User: Which surface of the target does this binder cover? The target is UPF0102 protein A3A16_03965 from the Parcubacteria group, and the binder is an 87-residue minibinder.

Target: MIHKSDIGKLGEDLACEYLKNKGYKIIERNFRRKWGELDIIAKDPKNVLVFIEVKTLRFGNSAIAELFNAANQLLPEENLTAAKLKKLKRTASLYAGNHQELINDKKGWRIDLVAIKLFSEENYQINHIENIEY

Starting binder: MLPTDNFLSTKNSQGALLDIDYSDQGAYIDMDITIRNPDGTEARPIARFYLRTLEVEVDGFDELPEASQAAIRELARELRAAARAAR

Folding the sequences together gives this model.
Amino acid sequence: MIHKSDIGKLGEDLACEYLKNKGYKIIERNFRRKWGELDIIAKDPKNVLVFIEVKTLRFGNSAIAELFNAANQLLPEENLTAAKLKKLKRTASLYAGNHQELINDKKGWRIDLVAIKLFSEENYQINHIENIEY
Amino acid sequence: MLPTDNFLSTKNSQGALLDIDYSDQGAYIDMDITIRNPDGTEARPIARFYLRTLEVEVDGFDELPEASQAAIRELARELRAAARAAR
């Protein structure tokens, strides 16, 4: 149990570092209300509000060794159920409604998935899927 | 298929950190590599790994710092080993 929560926190830390290196500005993390939770809230390089769901899985090999292993691909359908995505959209919409100053006038907001294969703190793979929808 | 940005980060045997943005093109993988060496030098080579021949082509390889050249040679060995293991 303790190691599982440590993996999730490490995964979010790595996701934030990845996003910052891509020019995202992190607004907040671990947003929690009785009506929902959001892992990472950020602005992309074009100033679009983005809600990033982070999914982290631990692996025993290395990122390079697993690069060619098609069975380890992380797809949105395998990481997010339709019910989970529907709840994320509702939570994101409520957040955006309460923070209209963050909304790009014409582009609104989107939800992304950051899927992380974690081998160690210095050895990991990220698949970043923008604008996930069902 | 949803558009996906692919990234990996690894630390090599000499302590160099390699951040690799990569794109699988079928016959080859394109890589935008950021190398941060323990001595503080950095390089951002662009590389291509050919899946059939297992060759790594690097733009301006001879102009890179020696530590960065070594990091790329180690990466190339690892890519070949991983690709062979997957066959």

Model: The binder's first strand pairs with the target's strand around Y124 to H128, beside the helix bearing Y18 and K22. The binder's sheet and helix also cover the target's helical I64, L67 and F68. All structures and binding effects here are computed, not measured.

User: With the starting binder as template, does L51→F/L75→Y/E78→F favour binding or disfavour it?

Model: Disfavours it, by prediction. The binder's L51 rests against the target's F68, and its L75 and E78 against I64. None of the aromatic replacements keeps a steady contact, perhaps because the rings fit poorly.

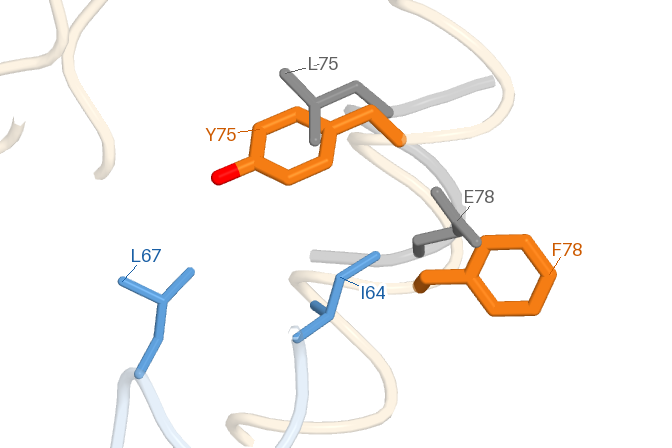
E78→F and L75→Y near the target's I64 and L67, with old side chains gray, new ones orange and target residues blue. Dashes in these pictures mark polar contacts in a single prediction; the text goes by what most predictions agree on, which may be fewer bonds.

User: Is binding diminished in the T10→V variant?

Model: Yes, predicted binding is diminished. On the binder's first strand, threonine only grazes the target's I64, whereas valine settles against it. That added hydrophobic contact leaves the decline unexplained.

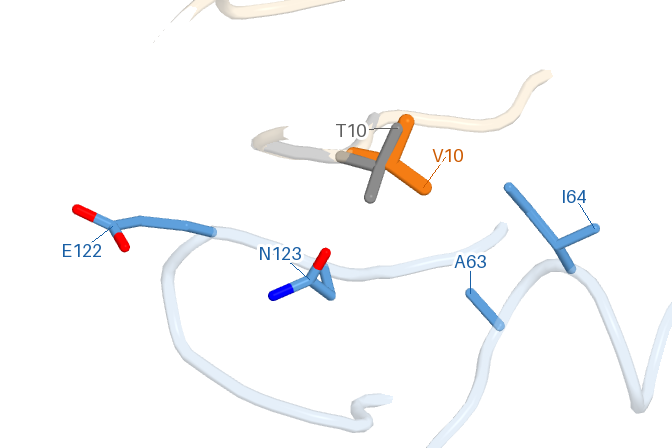
T10→V with the target's A63, I64, E122 and N123.

User: Predict the direction in which S9→T/L51→M/L79→Y shifts affinity.

Model: Sharply downward; no reliable complex is predicted. In the template, S9 pairs with the backbone of the target's Y124, while L51 and L79 cover F68. Any of the swaps could be responsible.

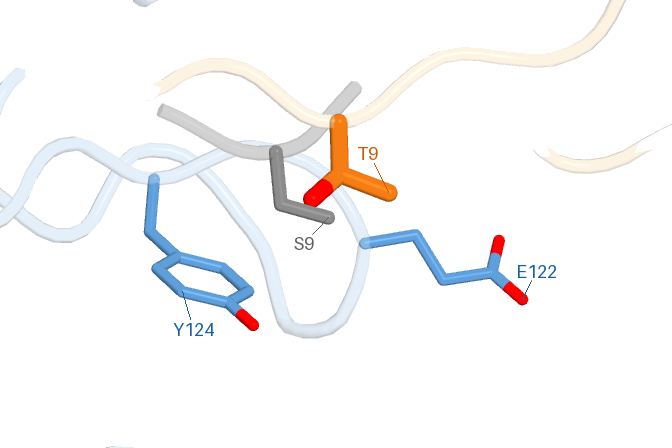
S9→T, overlaid on the template's pose, with the target's E122 and Y124.

User: Does L51→I favour binding or disfavour it?

Model: Neither, the model suggests. Isoleucine in this binder loop meets the target's F68 as leucine does, with similar size and hydrophobicity.

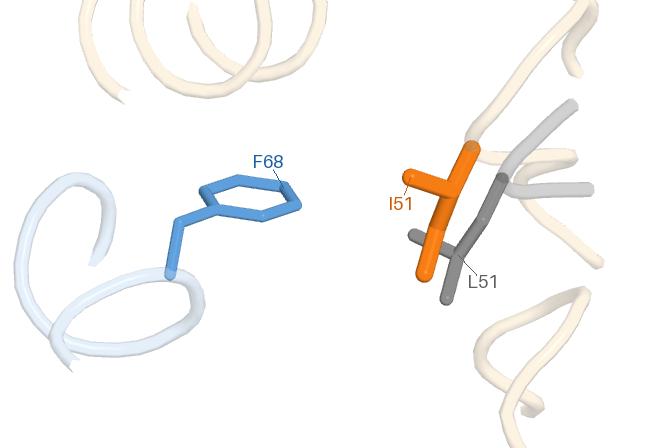
L51→I beside the target's F68.

User: Is binding diminished with D19→E?

Model: No, it is predicted to be undiminished. Neither acid, on the binder's second strand, makes lasting contact with the target.

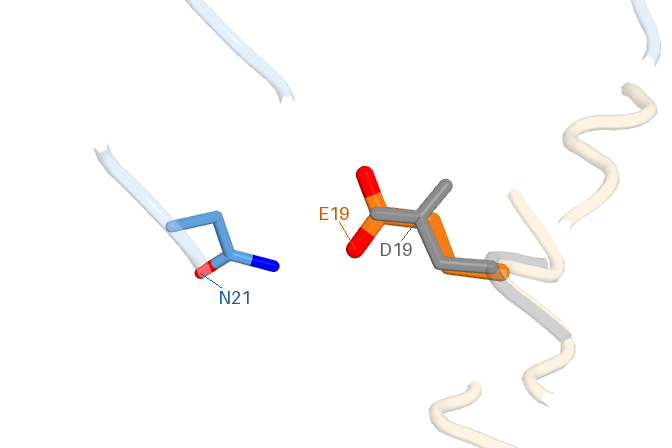
D19→E near the target's N21.

User: Which way does A82→S shift affinity?

Model: Neither way; predicted affinity is about unchanged. Alanine on the binder's helix touches the target's I64, A65 and F68. Serine, still small but polar, retains only F68, apparently at little cost.

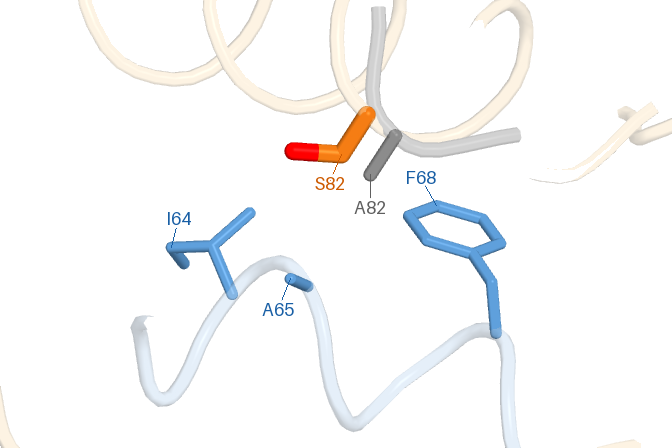
A82→S with the target's I64, A65 and F68.

User: Does L79→R favour binding or disfavour it?

Model: Strongly disfavours it, with no dependable binding mode predicted. This helix leucine lies against the target's I64 and F68, so arginine probably forces a charge into a greasy contact.

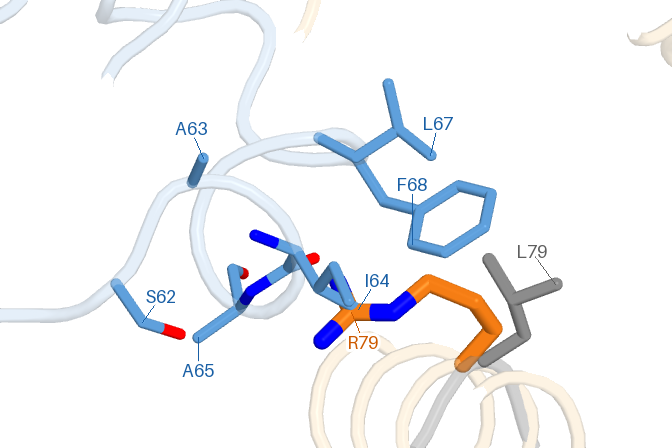
L79→R, overlaid on the template's pose, with target residues including I64, L67 and F68.

User: Is binding diminished in the D19→P/I29→E/E78→F variant?

Model: Yes, greatly, in the prediction, and the binder's placement becomes uncertain. Glutamate replaces an isoleucine that touches the target's F68, proline may disrupt the binder's second strand, and phenylalanine changes a contact with I64. Their effects cannot be separated.

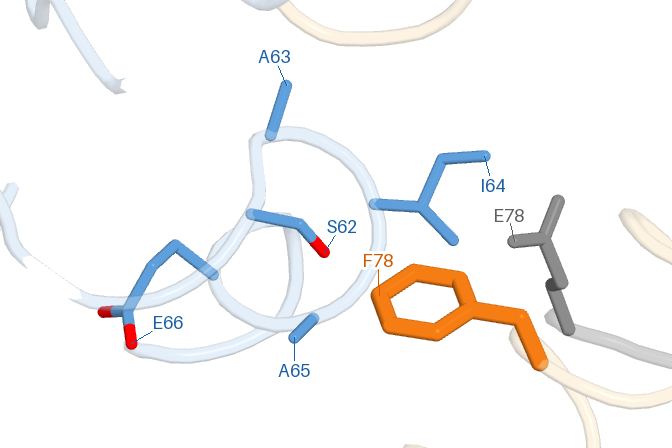
E78→F, overlaid on the template's pose, with the target's S62 through E66.

User: Predict the direction of the shift for P3→V/F7→N/I29→V.

Model: Downward; affinity likely drops steeply, and no convincing complex emerges. The binder's F7 nestles among the target's Y18, Y124 and I126, so a small polar asparagine is a plausible culprit. However, the swaps at P3, near E130, and I29, against F68, could contribute.

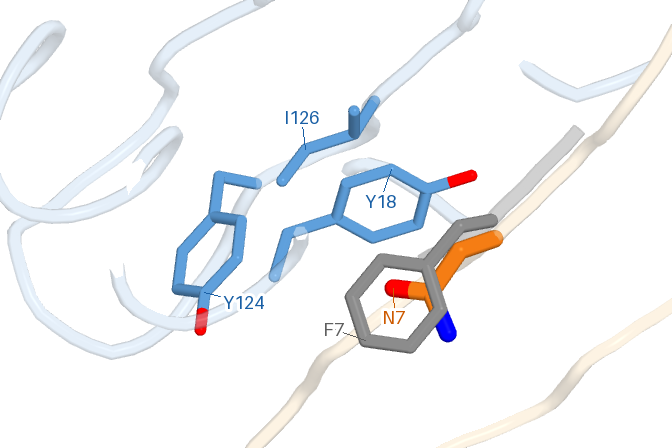
F7→N with the target's Y18, Y124 and I126.

User: Does D5→E/L79→F/A82→H favour binding or disfavour it?

Model: Neither, it seems from the prediction. The binder's longer E5 gains a hydrogen bond to the target's Y18 and a salt bridge to K22, but stays near the like-charged E130. F79 adds L67 to leucine's contacts, and H82 keeps alanine's. Gains and costs may cancel.

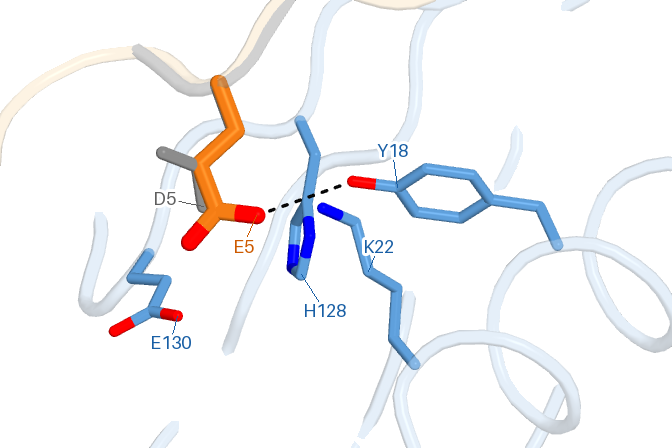
D5→E with the target's Y18, K22, H128 and E130.

User: Is binding diminished with L2→Y?

Model: No, computed binding holds about level. Leucine in the binder's opening loop touches the target's P76 and I129, while tyrosine merely brushes E130. Those leucine contacts appear dispensable.

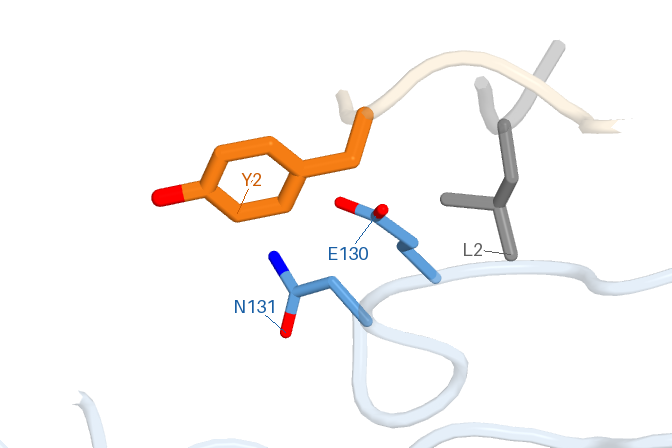
L2→Y, with the template overlaid on the variant's pose, near the target's E130 and N131.

User: In which direction does F7→Y move affinity?

Model: Downward; predicted affinity drops. Tyrosine keeps phenylalanine's contacts with the target's Y18, Y124 and I126, so these don't explain the loss. The added hydroxyl may be awkward to accommodate.

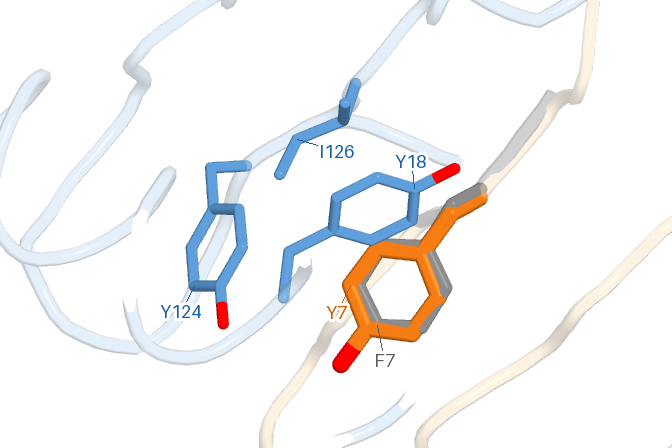
F7→Y among the target's Y18, Y124 and I126.

User: Does L8→Y/D21→E/L79→V favour binding or disfavour it?

Model: Heavily disfavours it, and the model finds no trustworthy arrangement. The swaps enlarge a side chain against the target's Q125, lengthen the acid paired with K22 and shrink a contact with I64 and F68. None can be singled out.

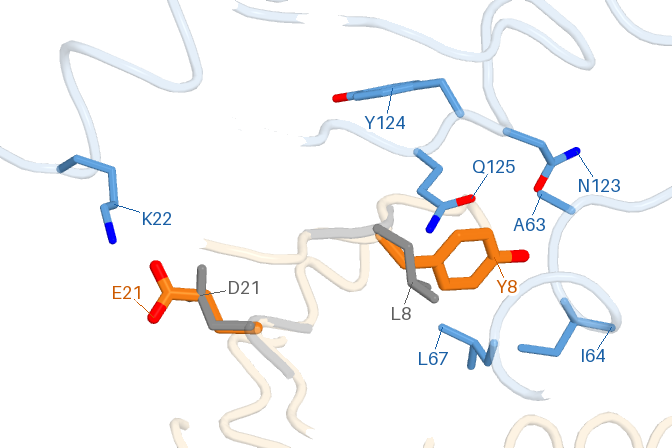
L8→Y and D21→E with target residues including K22, L67 and Q125.

User: Is binding diminished by D21→E alone?

Model: Yes, the model has it diminished. Aspartate on the binder's second strand forms a salt bridge with the target's K22. Glutamate hardly reaches that lysine, which pairs with the binder's D5 instead. Side-chain length seems to matter as well as charge.

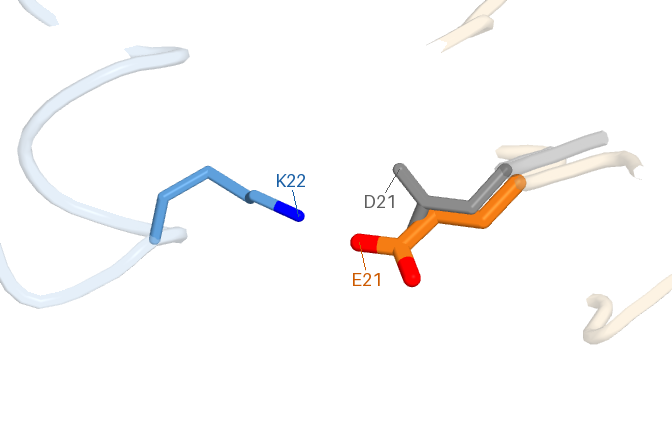
D21→E beside the target's K22.

User: Predict the direction in which T4→V/D5→H/T10→V shifts affinity.

Model: Upward; affinity likely rises, and this variant becomes the template. The binder's V4 keeps threonine's contact with the target's I129, and V10 meets I64. H5 preserves the backbone pairing with H128, lies against H128 and E130, and hydrogen-bonds to E130, where aspartate brought like charges together. Relieving that repulsion is a plausible reason, especially as T10→V alone fares worse, but no variant isolates it.

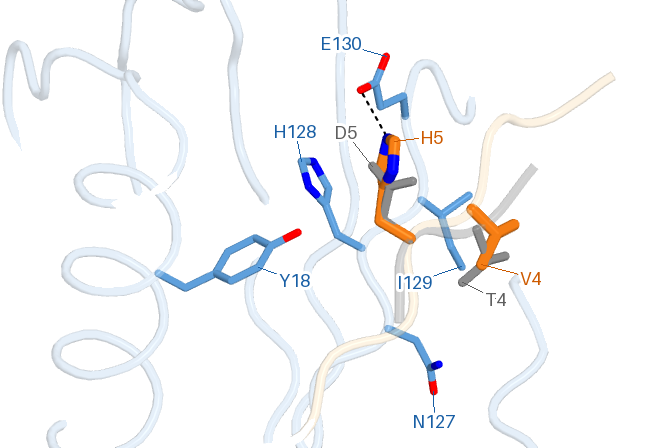
D5→H and T4→V with the target's Y18 and N127 through E130.

User: On this template, does F7→I favour binding or disfavour it?

Model: Strongly disfavours it, by prediction. Isoleucine keeps the backbone bond to the target's I126 and contact with Y18, but loses side-chain packing with Y124 and I126. Hydrophobicity alone seems insufficient without the ring's reach and shape.

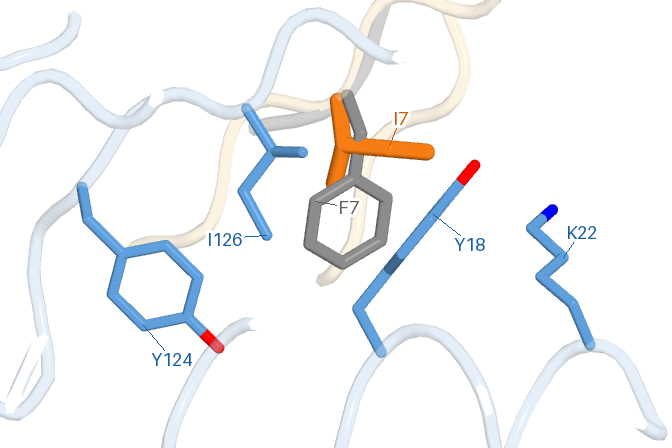
F7→I with the target's Y18, K22, Y124 and I126.

User: Is binding diminished in the Y22→E variant?

Model: Yes, severely, and no credible complex is predicted. This tyrosine on the binder's second strand leans on the target's L67 and hydrogen-bonds to Q125. Glutamate removes the ring and probably puts charge beside a hydrophobic surface.

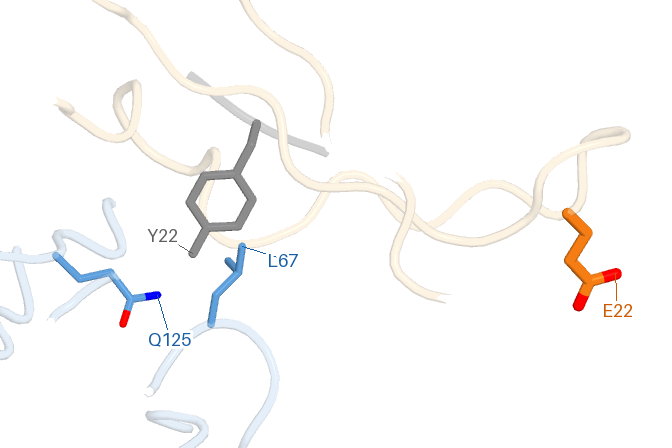
Y22→E, overlaid on the template's pose, with the target's L67 and Q125.

User: Which way does L2→F shift affinity?

Model: Neither way; affinity is likely unchanged. Phenylalanine keeps leucine's contact with the target's I129 and extends to N131, I132 and E133. As with tyrosine, changing contacts at this end seems to matter little.

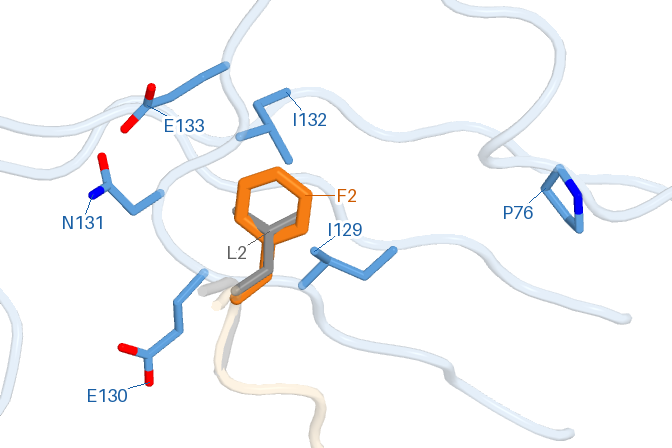
L2→F with the target's P76 and I129 through E133.

User: Does P3→K favour binding or disfavour it?

Model: Favours it, by prediction, and the swap joins the template. Both residues touch the target's E130 and hydrogen-bond to its backbone, so contacts don't explain the gain. Lysine's positive charge may complement that glutamate, though no salt bridge appears.

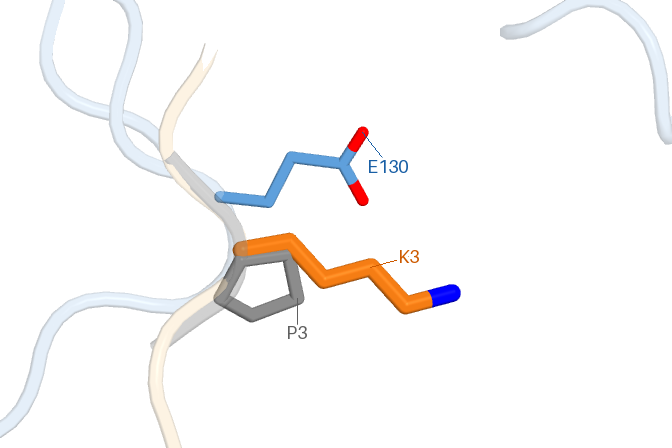
P3→K beside the target's E130.

User: Which design is best overall?

Model: The one carrying P3→K/T4→V/D5→H/T10→V. It is predicted to bind far better than the start, with a confidently modelled interface.

Final binder: MLKVHNFLSVKNSQGALLDIDYSDQGAYIDMDITIRNPDGTEARPIARFYLRTLEVEVDGFDELPEASQAAIRELARELRAAARAAR

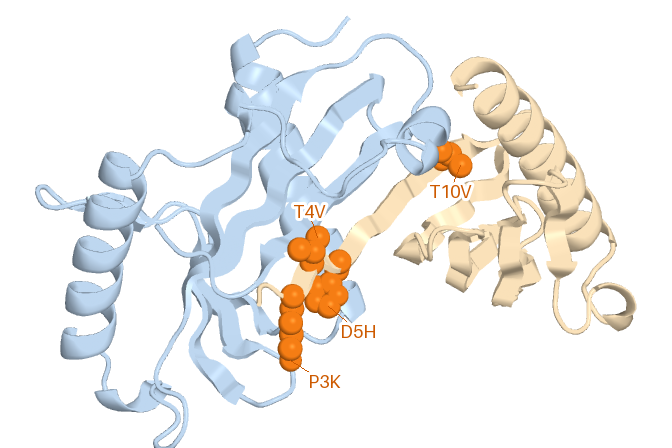
The final complex, with the target pale blue, the binder pale orange and side chains that differ from the start as orange spheres.

User: What does this target want from a binder?

Model: The predictions favour a strand paired along the target's E122 to E130, with phenylalanine at binder position 7 against Y18, Y124 and I126. Tyrosine there is worse, and isoleucine much worse. Near the target's E130, they favour lysine at binder position 3 and histidine at 5, although histidine is supported only in combination with valines at 4 and 10.

The target's I64, L67 and F68 call for hydrophobic cover, supplied by the binder's L8, Y22, I29, F49, L51 and L79. Position 51 accepts isoleucine, and 79 accepts phenylalanine in one combination. The target's K22 prefers aspartate at binder position 21, while positions 2, 19 and 82 tolerate the single swaps tried.

The predictions argue against glutamate at binder positions 21 or 22, arginine at 79, and aromatics introduced together at 51, 75 and 78.